The target is vacuolar protein sorting-associated protein 28 homolog 1 (VPS28-1) from Arabidopsis thaliana.

Target sequence, whose residues carry no prefix: MEVKLWNDKREREMYENFAELYAIIKATEKLEKAYIRDLISPSEYETECQKLIVHFKTLSASLKDMVPNIERFAETYKMDCSAAVYRLVTSGVPATVEHRAAASASTSSSASVVAECVQNFITSMDSLKLNMVAVDQVYPLLSDLSASLNKLSILPPDFEGKIKMKEWLLRLSKMGASDELTEQQARQLHFDLESSYNSFMAALPNAGN

Starting antibody Fv, with heavy (H:) and light (L:) chains each numbered sequentially: VH: QVQLVQSGAEVKKPGASVKVSCKASGYTFRRYGINWVRQAPGQGLEWMGWISALEGYTDYAQKVQGRVTMTADTSTSTAYMDLRSLRSDDTAVYYCARDRNMLPYFGMDVWGQGTTVTVSS VL: DIVMTQTPLSLSVTPGQPASISCKSSQSLLHNEGKTYLYWYLQKPGQPPQLLIYEVSNRFSGVPDRFSGSGSGTDFTLKISRVEAEDVGIYYCMQSIKLPLTFGQGTKVEIK

Predicted structure:
């Protein structure tokens, strides 16, 4: 039996998650600075920033009892990471997405609705990558995505993502809650989500920025 | 059941050091920060610093910076405050207090009984 | 450092009557995330301090409902609707918007 500084596995995981939170905030600050200085393309920035935001949300949820306030965490450790804190906590979306949403706000859409849509797309696609394929796991994700897409007035009523998600919700509604998508169905749903996400991003004003 | 039990009273001469212990029980020691607060006779409360029981990070009040060291021993669930180069105005009751969270911002919900430190020639 | 100023510094109250303690900070205690970092403690004679109120107005577990906190920004108030003999002691406000944590001077509450 190995004797460790940690008296149980749970305490070690708490410490490791705490250190990872620190690392994610630091990495996001560096990424934000690189973007502002034109050292990374808008496309590459957006992809990496989205990964960091998703990882941050998972980790901060795991640490909610120990670190209920991320701004206080960063202040305590003197991280000087104000751009990261704004991105991860206040905005919740990459700067590129935020700028596109701001441009569309003059057409009666808000940055928060665009952020909700992006988050729901990524959560749905990531859940499928993690093999979460039971109806009671998938249906809420697609329902939230469909609802957020319907809030965004710049999307036409016949937007591909709205149609596809409604079709999937209908299929899932005919299945039992514990039934699982077949491997073929899961691949098709993932493809439909990716296609709809690309169309969604292209439909936003200044999509090429 | 959650409690902090401190070491006994100390009488010291100017220039000496004192190390106060604070033993925690009834909760997961690594999940909460420990503050140290002192109270001179007839005076109010003065924050001295904080330590994270998880990784040992500290922040000290400027008035005692350079003279204080706070440590935490997770194997014994005990926090320590070592104050060096004692002066007569360090005479006080020293409290350890658990923050409601790891970070020192959320209120101190459990206090030790206090340790009287007297510094006199 | 943020200065916390309590008034009055001493208060003699007839049992069963209300008491009110003011606490003013030299800077706003409202954090950008929307929380206000103001706390109240009671130190009964011969005892360590105990938490009464966290984040302006929330009573800590086991604190009687005759205690209430209010205020915003830089101006805060602790009220005791009916002072009882067990409420005797020194009341402190504390800010935690910035380190170092700082306390008011204390308000001693006595029964007449």
């Amino acid at each position: 039996m190995e004797v460790k500084l940690w008296n149980d596995k749970r305490e070690r995981e708490m410490y490791e998650n705490f250190a990872e939170l620190y690392a994610i905030i630091k990495a996001t600050e560096k990424l934000e600075k690189a973007y502002i200085r034109d050292l990374i393309s808008p496309s590459e920035y957006e992809t990496e920033c989205q990964k960091l935001i998703v990882h941050f949300k998972t980790l901060s949820a795991s640490l909610k009892d120990m670190v209920p306030n991320i701004e206080r965490f960063a202040e305590t450790y003197k991280m000087d990471c104000s751009a990261a804190v704004y991105r991860l906590v206040t905005s919740g979306v990459p700067a590129t997405v935020e700028h596109r949403a701001a441009a569309s706000a003059s057409t009666s859409s808000s940055a928060s609705v665009v952020a909700e849509c992006v988050q729901n797309f990524i959560t749905s696609m990531d859940s499928l990558k993690l093999n979460m394929v039971a109806v009671d796991q998938v249906y809420p994700l697609l329902s939230d995505l469909s609802a957020s897409l319907n809030k965004l007035s710049i999307l036409p009523p016949d937007f591909e993502g709205k149609i596809k998600m409604k079709e999937w919700l209908l299929r899932l509604s005919k299945m039992g809650a514990s039934d699982e998508l077949t491997e073929q169905q899961a691949r098709q749903l993932h493809f439909d989500l990716e296609s709809s996400y690309n169309s969604f991003m292209a439909a936003l004003p200044n999509a090429g920025n | 059941q959650v409690q902090l039990v401190q070491s006994g009273a100390e009488v010291k001469k100017p220039g000496a050091s004192v190390k106060v212990s604070c033993k925690a029980s009834g909760y997961t020691f690594r999940r909460y920060g420990i503050n140290w607060v002192r109270q001179a006779p007839g005076q109010g409360l003065e924050w001295m610093g904080w330590i994270s029981a998880l990784e040992g990070y500290t922040d000290y009040a400027q008035k005692v910076q350079g003279r204080v060291t706070m440590t935490a021993d997770t194997s014994t669930s005990t926090a320590y405050m070592d104050l060096r180069s004692l002066r007569s105005d360090d005479t006080a009751v020293y409290y350890c207090a658990r923050d409601r969270n790891m970070l020192p911002y959320f209120g101190m919900d459990v206090w030790g009984q206090g340790t009287t430190v007297t510094v006199s020639s | 450092d943020i200065v916390m100023t309590q008034t009055p510094l001493s208060l003699s109250v007839t049992p069963g009557q209300p008491a009110s303690i003011s606490c003013k900070s030299s800077q706003s205690l409202l954090h950008n995330e929307g929380k206000t970092y103001l706390y109240w403690y009671l130190q009964k004679p011969g005892q360590p301090p105990q938490l009464l109120i966290y984040e302006v107005s929330n009573r800590f577990s086991g604190v009687p409902d005759r205690f209430s906190g209010s205020g915003s920004g830089t101006d805060f108030t602790l009220k005791i609707s009916r002072v009882e003999a067990e409420d005797v002691g020194i009341y402190y406000c504390m800010q935690s918007i910035k380190l170092p944590l700082t306390f008011g001077q204390g308000t001693k509450v006595e029964i007449k």

However reasonable they look, the structures and binding effects described here are all computed, and none has been measured.

The first step, H:S52->I + H:M102->L, leaves the modelled interaction about as strong as before. In CDR-H2, H:S52 only grazes target Y77, and isoleucine does little more against T76 and Y77. In CDR-H3, leucine settles against F18 and M66, which H:M102 had merely brushed. Other contacts shift too, including the loss of the H:R30 salt bridge to E11 and of H:W50 packing on T76, so gains and losses may cancel. The starting design remains the template, the best design so far, on which the next mutations are made.

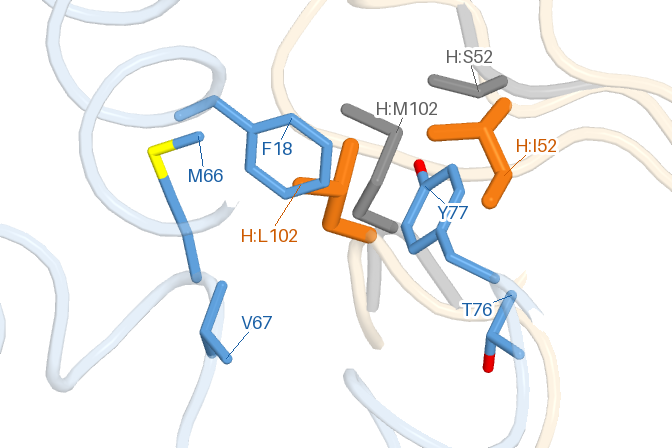
H:S52->I + H:M102->L near target F18, M66, T76 and Y77, with the old binder laid onto the new pose, old side chains in gray, new ones in orange and target residues in blue. Here and below, any dashes link polar atoms that lie close in one sampled model; a bond that most other predictions lack is treated as absent in the text.

In CDR-H1, H:R30->M + H:R31->K is level with the template by the score. Methionine gives up the arginine's salt bridge to E11 and its contact with W6, and lies against E11 and M14. Lysine keeps the contact of H:R31 with M14 but loses both the salt bridge to D65 and an unfavorable approach to the positive R10. New packing and reduced repulsion may offset the missing ion pairs. Both arginines stay.

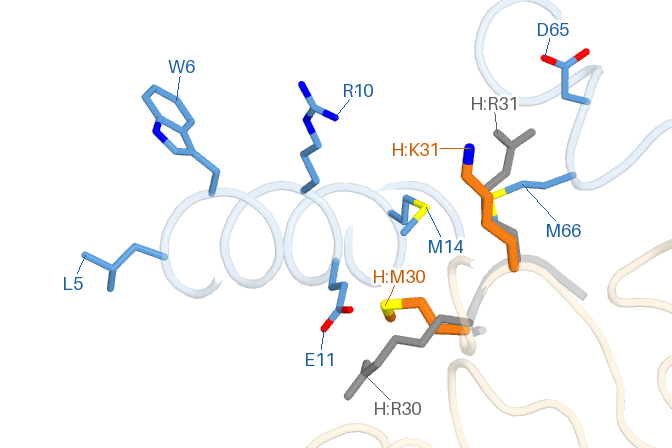
H:R30->M + H:R31->K beside target W6, R10, E11, M14 and D65.

The CDR-H3 pair H:M102->W + H:Y105->W is predicted to destabilize the complex. H:W102 spreads over M14, F18, M66, V67 and F73 and forms a hydrogen bond to Y77. H:W105 keeps the tyrosine's contact with R72 and its hydrogen bond to T76, while adding P68, N69 and F73. However, H:N101 loses its hydrogen bond to the D65 backbone, and H:E55 no longer rests on Y77. Two bulky indoles may crowd their neighbors, although the cost cannot be assigned to either alone. The template is unchanged.

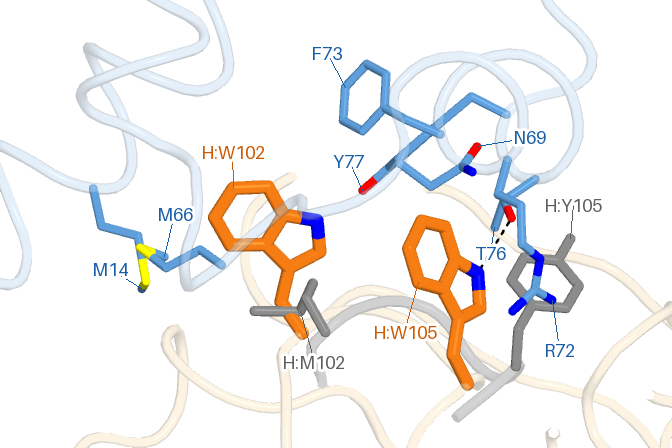
H:M102->W + H:Y105->W among target M14, M66, R72, F73, T76 and Y77.

With H:M102->F + L:N32->S, the modelled interaction gets stronger. Where methionine made only glancing contact, phenylalanine sits against F18, M66 and Y77, and the rest of the interface is undisturbed. In CDR-L1, serine skims E71 much as asparagine did. The fit of a flat, rigid ring to this aromatic and sulfur-containing patch is a plausible explanation, but the step does not separate the two mutations. Both enter the template.

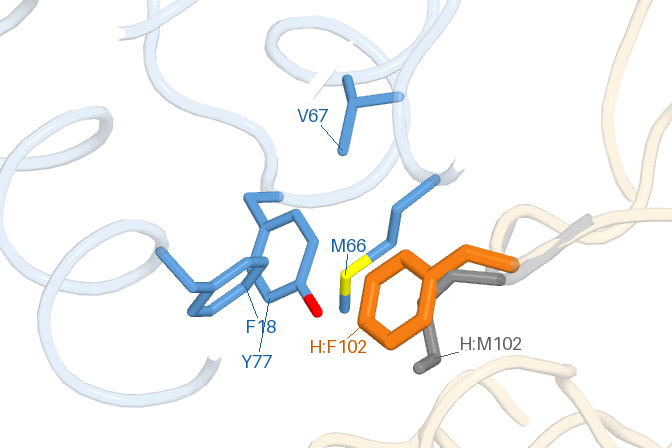
H:M102->F with target F18, M66, V67 and Y77.

L:E33->N, in CDR-L1, is probably inferior by the score. The amide forms a hydrogen bond to target N69, as glutamate does, but lacks the negative charge. Farther away, H:L54 gains contact with M14 and H:N101 loses its bond to the D65 backbone. The missing charge could matter, though the result is uncertain, and glutamate is retained.

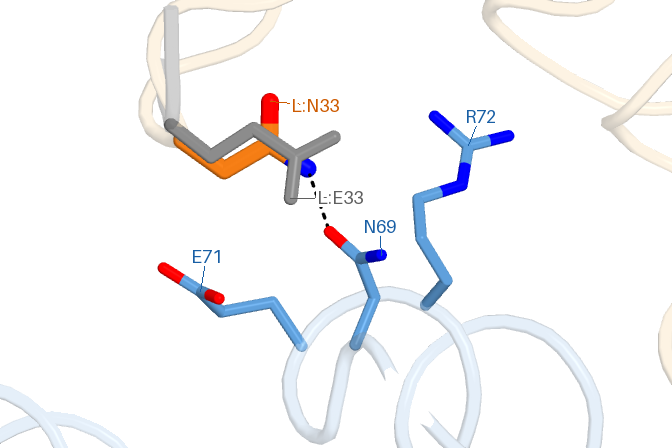
L:E33->N near target N69, E71 and R72.

At the same position, L:E33->S makes the modelled interaction weaker. Serine also preserves the hydrogen bond to N69, while elsewhere H:R31 gains a salt bridge to D65 and H:F102 loses contact with Y77. Since both neutral replacements reach N69, that bond alone does not seem to account for what glutamate contributes. Serine is not carried forward.

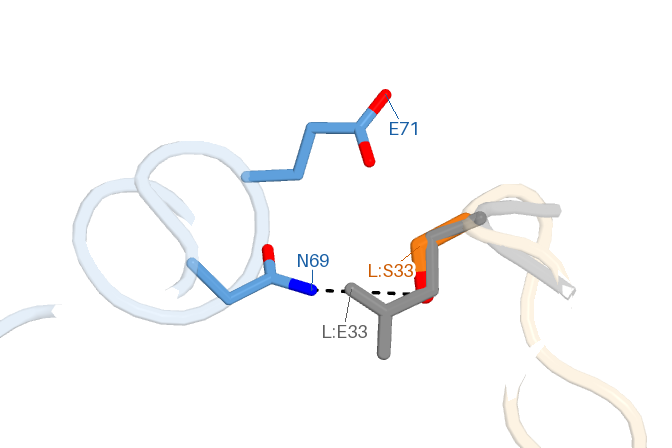
L:E33->S beside target N69 and E71.

L:E33->D is predicted to stabilize the complex slightly. Aspartate keeps both the charge and the bond to N69 on a side chain one methylene shorter. New hydrogen bonds appear next to it, from L:H31 to R72 and from L:S32 to E71, so the shorter acid may seat the loop a little better. Taken together, the variants suggest a preference for a carboxylate here, perhaps because the positive R72 is nearby. L:D33 joins the template.

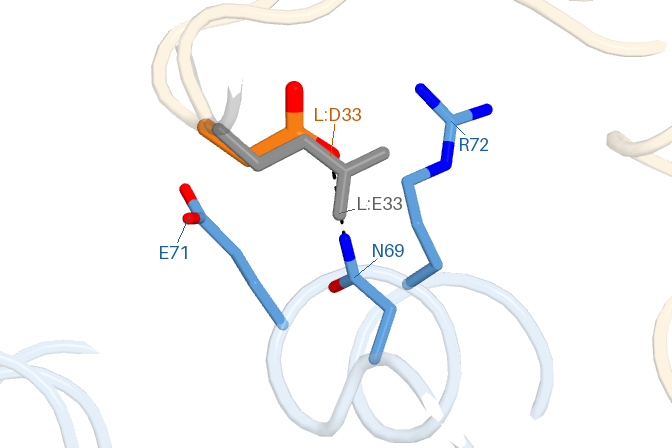
L:E33->D with target N69, E71 and R72.

Back in CDR-H3, H:F102->Y makes no appreciable difference by the score. The ring still lies on F18 and M66, packing against Y77 gives way to a hydrogen bond, and a backbone-to-backbone bond forms with M66. A hydroxyl must shed water to enter an interface, and the new bonding may only repay that cost. The template keeps phenylalanine.

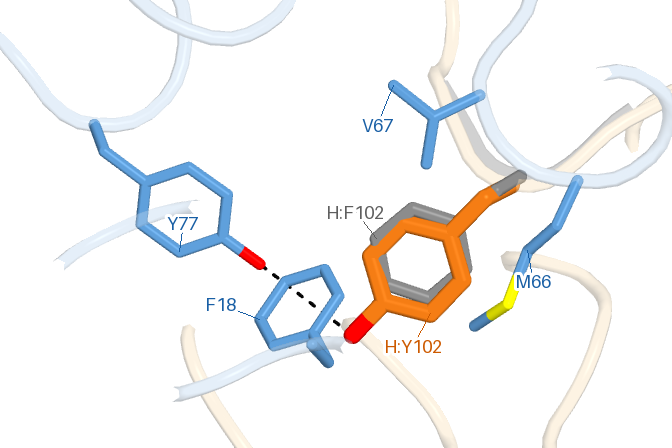
H:F102->Y among target F18, M66, V67 and Y77.

The step L:S32->K is predicted neither to stabilize nor to destabilize the complex. Serine's hydrogen bond to E71 disappears, and lysine only just reaches E75, without forming a salt bridge. L:H31 loses its packing on E71 and its bond to R72, while the heavy chain picks up contacts with target M66 and L5. Placing a positive charge near these acids thus brings no evident benefit, possibly because the flexible lysine stays mostly in water. Serine remains.

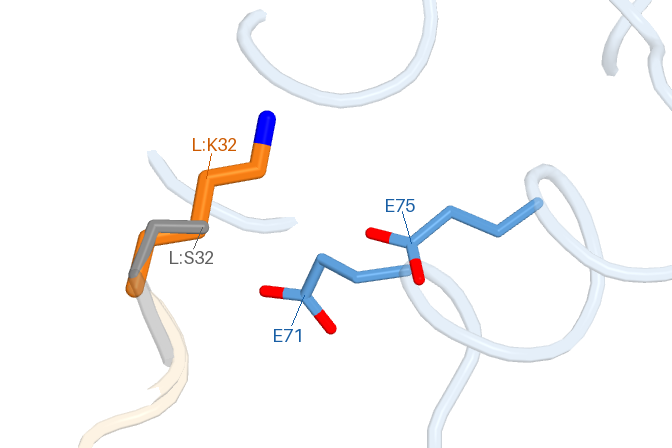
L:S32->K near target E71 and E75.

After H:F106->W, in CDR-H3, the modelled interaction is essentially unchanged in strength. Phenylalanine lies at the fringe of N69 and R72, whereas tryptophan presses against both and against P68. H:L54 gains contacts as well, but H:R30 approaches the like charge of K4 and L:H31 loses its packing on E71. The broader coverage yields no net advantage, and the template stands.

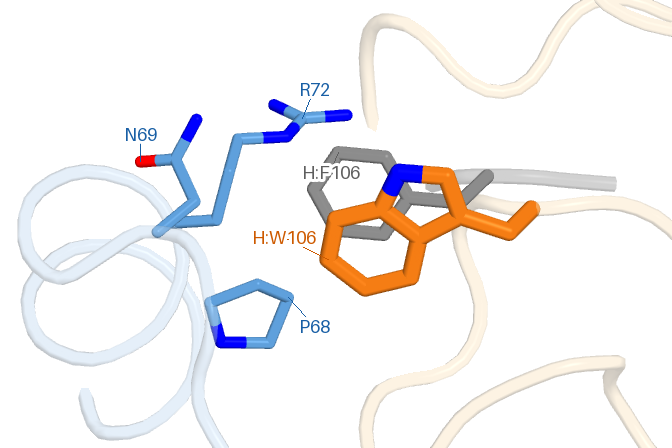
H:F106->W beside target P68, N69 and R72.

H:F106->Y is far superior by the score. Tyrosine exchanges the marginal contacts with N69 and R72 for packing on P68, and H:R31 gains a hydrogen bond to the D65 backbone. Meanwhile H:R31 leaves M14, H:N101 leaves P68, and L:H31 loses its bond to R72. Aromatic rings generally pair well with proline, but tryptophan also reaches P68 without benefit, and the tyrosine hydroxyl has no apparent partner on the target. The contacts therefore do not explain the size of the gain. H:Y106 becomes part of the template.

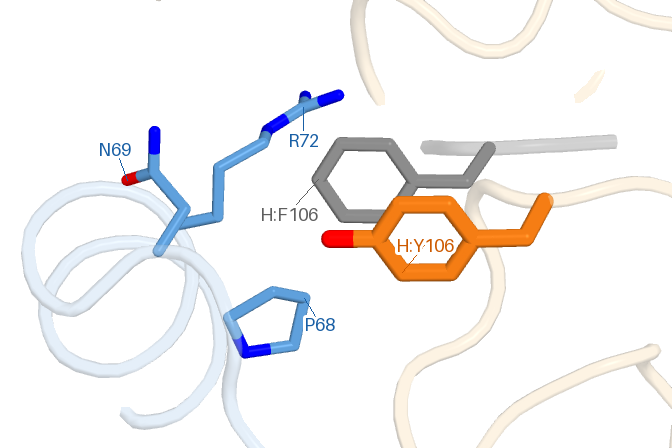
H:F106->Y beside target P68, N69 and R72.

In CDR-L3, L:S96->Q is predicted to destabilize the complex severely. Serine engages target R72 through a backbone hydrogen bond, which in principle another residue could also make. With glutamine, however, the model cannot place the binder reliably, so no new contacts can be interpreted. One possibility is that the longer side chain does not fit and disturbs the loop that receives R72. Serine is kept.

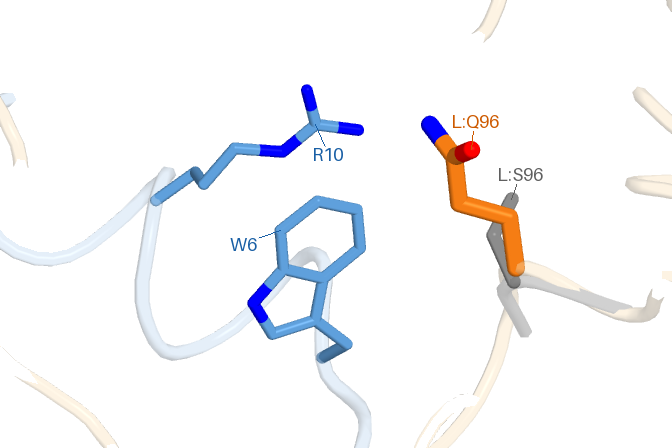
L:S96->Q with the old binder laid onto the new pose, showing target W6 and R10.

The modelled interaction gets much weaker with H:W50->V, in CDR-H2. Tryptophan rests on T76, whereas the short, branched valine makes no consistent contact with the target. H:E55 also parts from Y15 and H:L103 from R72, and new CDR-H1 contacts with E11 and K4 do not make up the loss. The indole probably both covers T76 and supports the surrounding loops. It stays in the template.

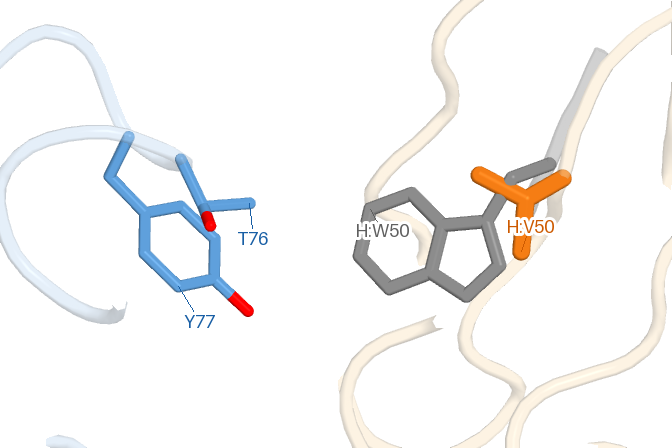
H:W50->V near target T76 and Y77.

H:L103->Y, in CDR-H3, is inferior to the template by the score. Leucine lies along a target helix, against R72, F73 and T76. Tyrosine keeps F73 and T76, adds F18, V67 and Y77, and forms a hydrogen bond to Y77, but it lets go of R72. The H:R30 salt bridge to E11 and the H:L54 contact with Y15 are also lost. The larger ring extends into the patch already served by H:F102, and accommodating both may strain the fit. Leucine is retained.

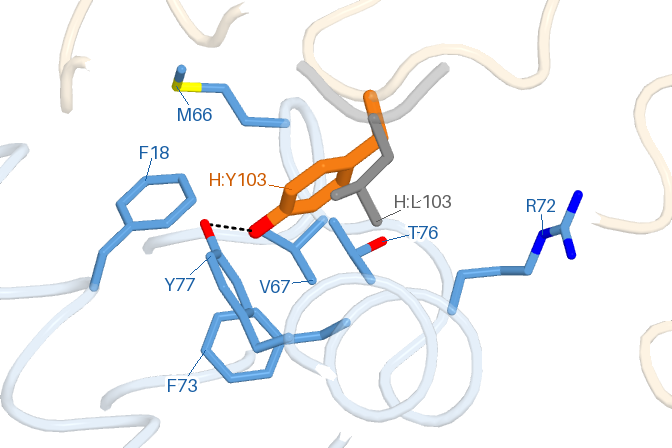
H:L103->Y among target F18, V67, R72, F73, T76 and Y77.

The best design of the series carries H:M102->F + H:F106->Y + L:N32->S + L:E33->D. It is far superior to the starting design by the score, and its interface is predicted with confidence.

Its sequence is: VH: QVQLVQSGAEVKKPGASVKVSCKASGYTFRRYGINWVRQAPGQGLEWMGWISALEGYTDYAQKVQGRVTMTADTSTSTAYMDLRSLRSDDTAVYYCARDRNFLPYYGMDVWGQGTTVTVSS VL: DIVMTQTPLSLSVTPGQPASISCKSSQSLLHSDGKTYLYWYLQKPGQPPQLLIYEVSNRFSGVPDRFSGSGSGTDFTLKISRVEAEDVGIYYCMQSIKLPLTFGQGTKVEIK

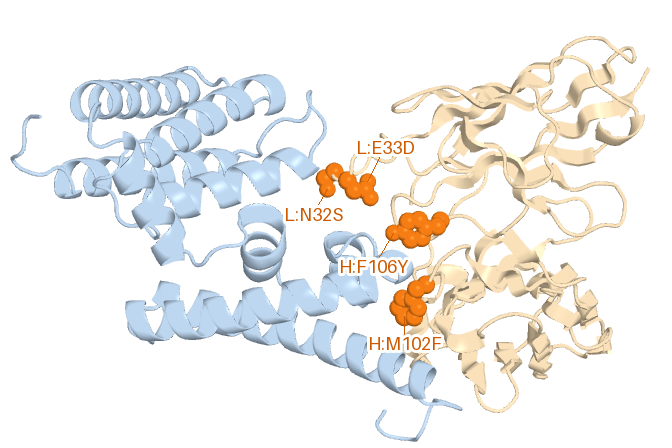
The whole final complex, with the target in pale blue, the binder in pale orange and the side chains that differ from the start as orange spheres.

The predictions favor a binder whose CDR-H3 covers the largely hydrophobic surface of target F18, M66, F73 and Y77 with side chains of matching size. That means phenylalanine or tyrosine at H:102 and leucine at H:103, with H:Y105 hydrogen-bonded to T76. At H:106, beside P68, tyrosine is strongly preferred over phenylalanine and tryptophan. In CDR-H2, the large ring of H:W50 belongs against T76, while H:L54, H:E55, H:Y57 and H:D59 provide further contacts whose alternatives are untested.

On the polar side, the predictions favor an acid at L:33 next to N69, with aspartate slightly ahead, and the small serine at L:96, where the CDR-L3 backbone meets R72. H:30, H:31, H:52 and L:32 appear tolerant of the changes tried. The mutations to avoid are valine at H:50, glutamine at L:96, tyrosine at H:103, paired tryptophans at H:102 and H:105, and probably neutral residues at L:33. On this surface, a side chain that touches more of the target does not necessarily improve predicted binding.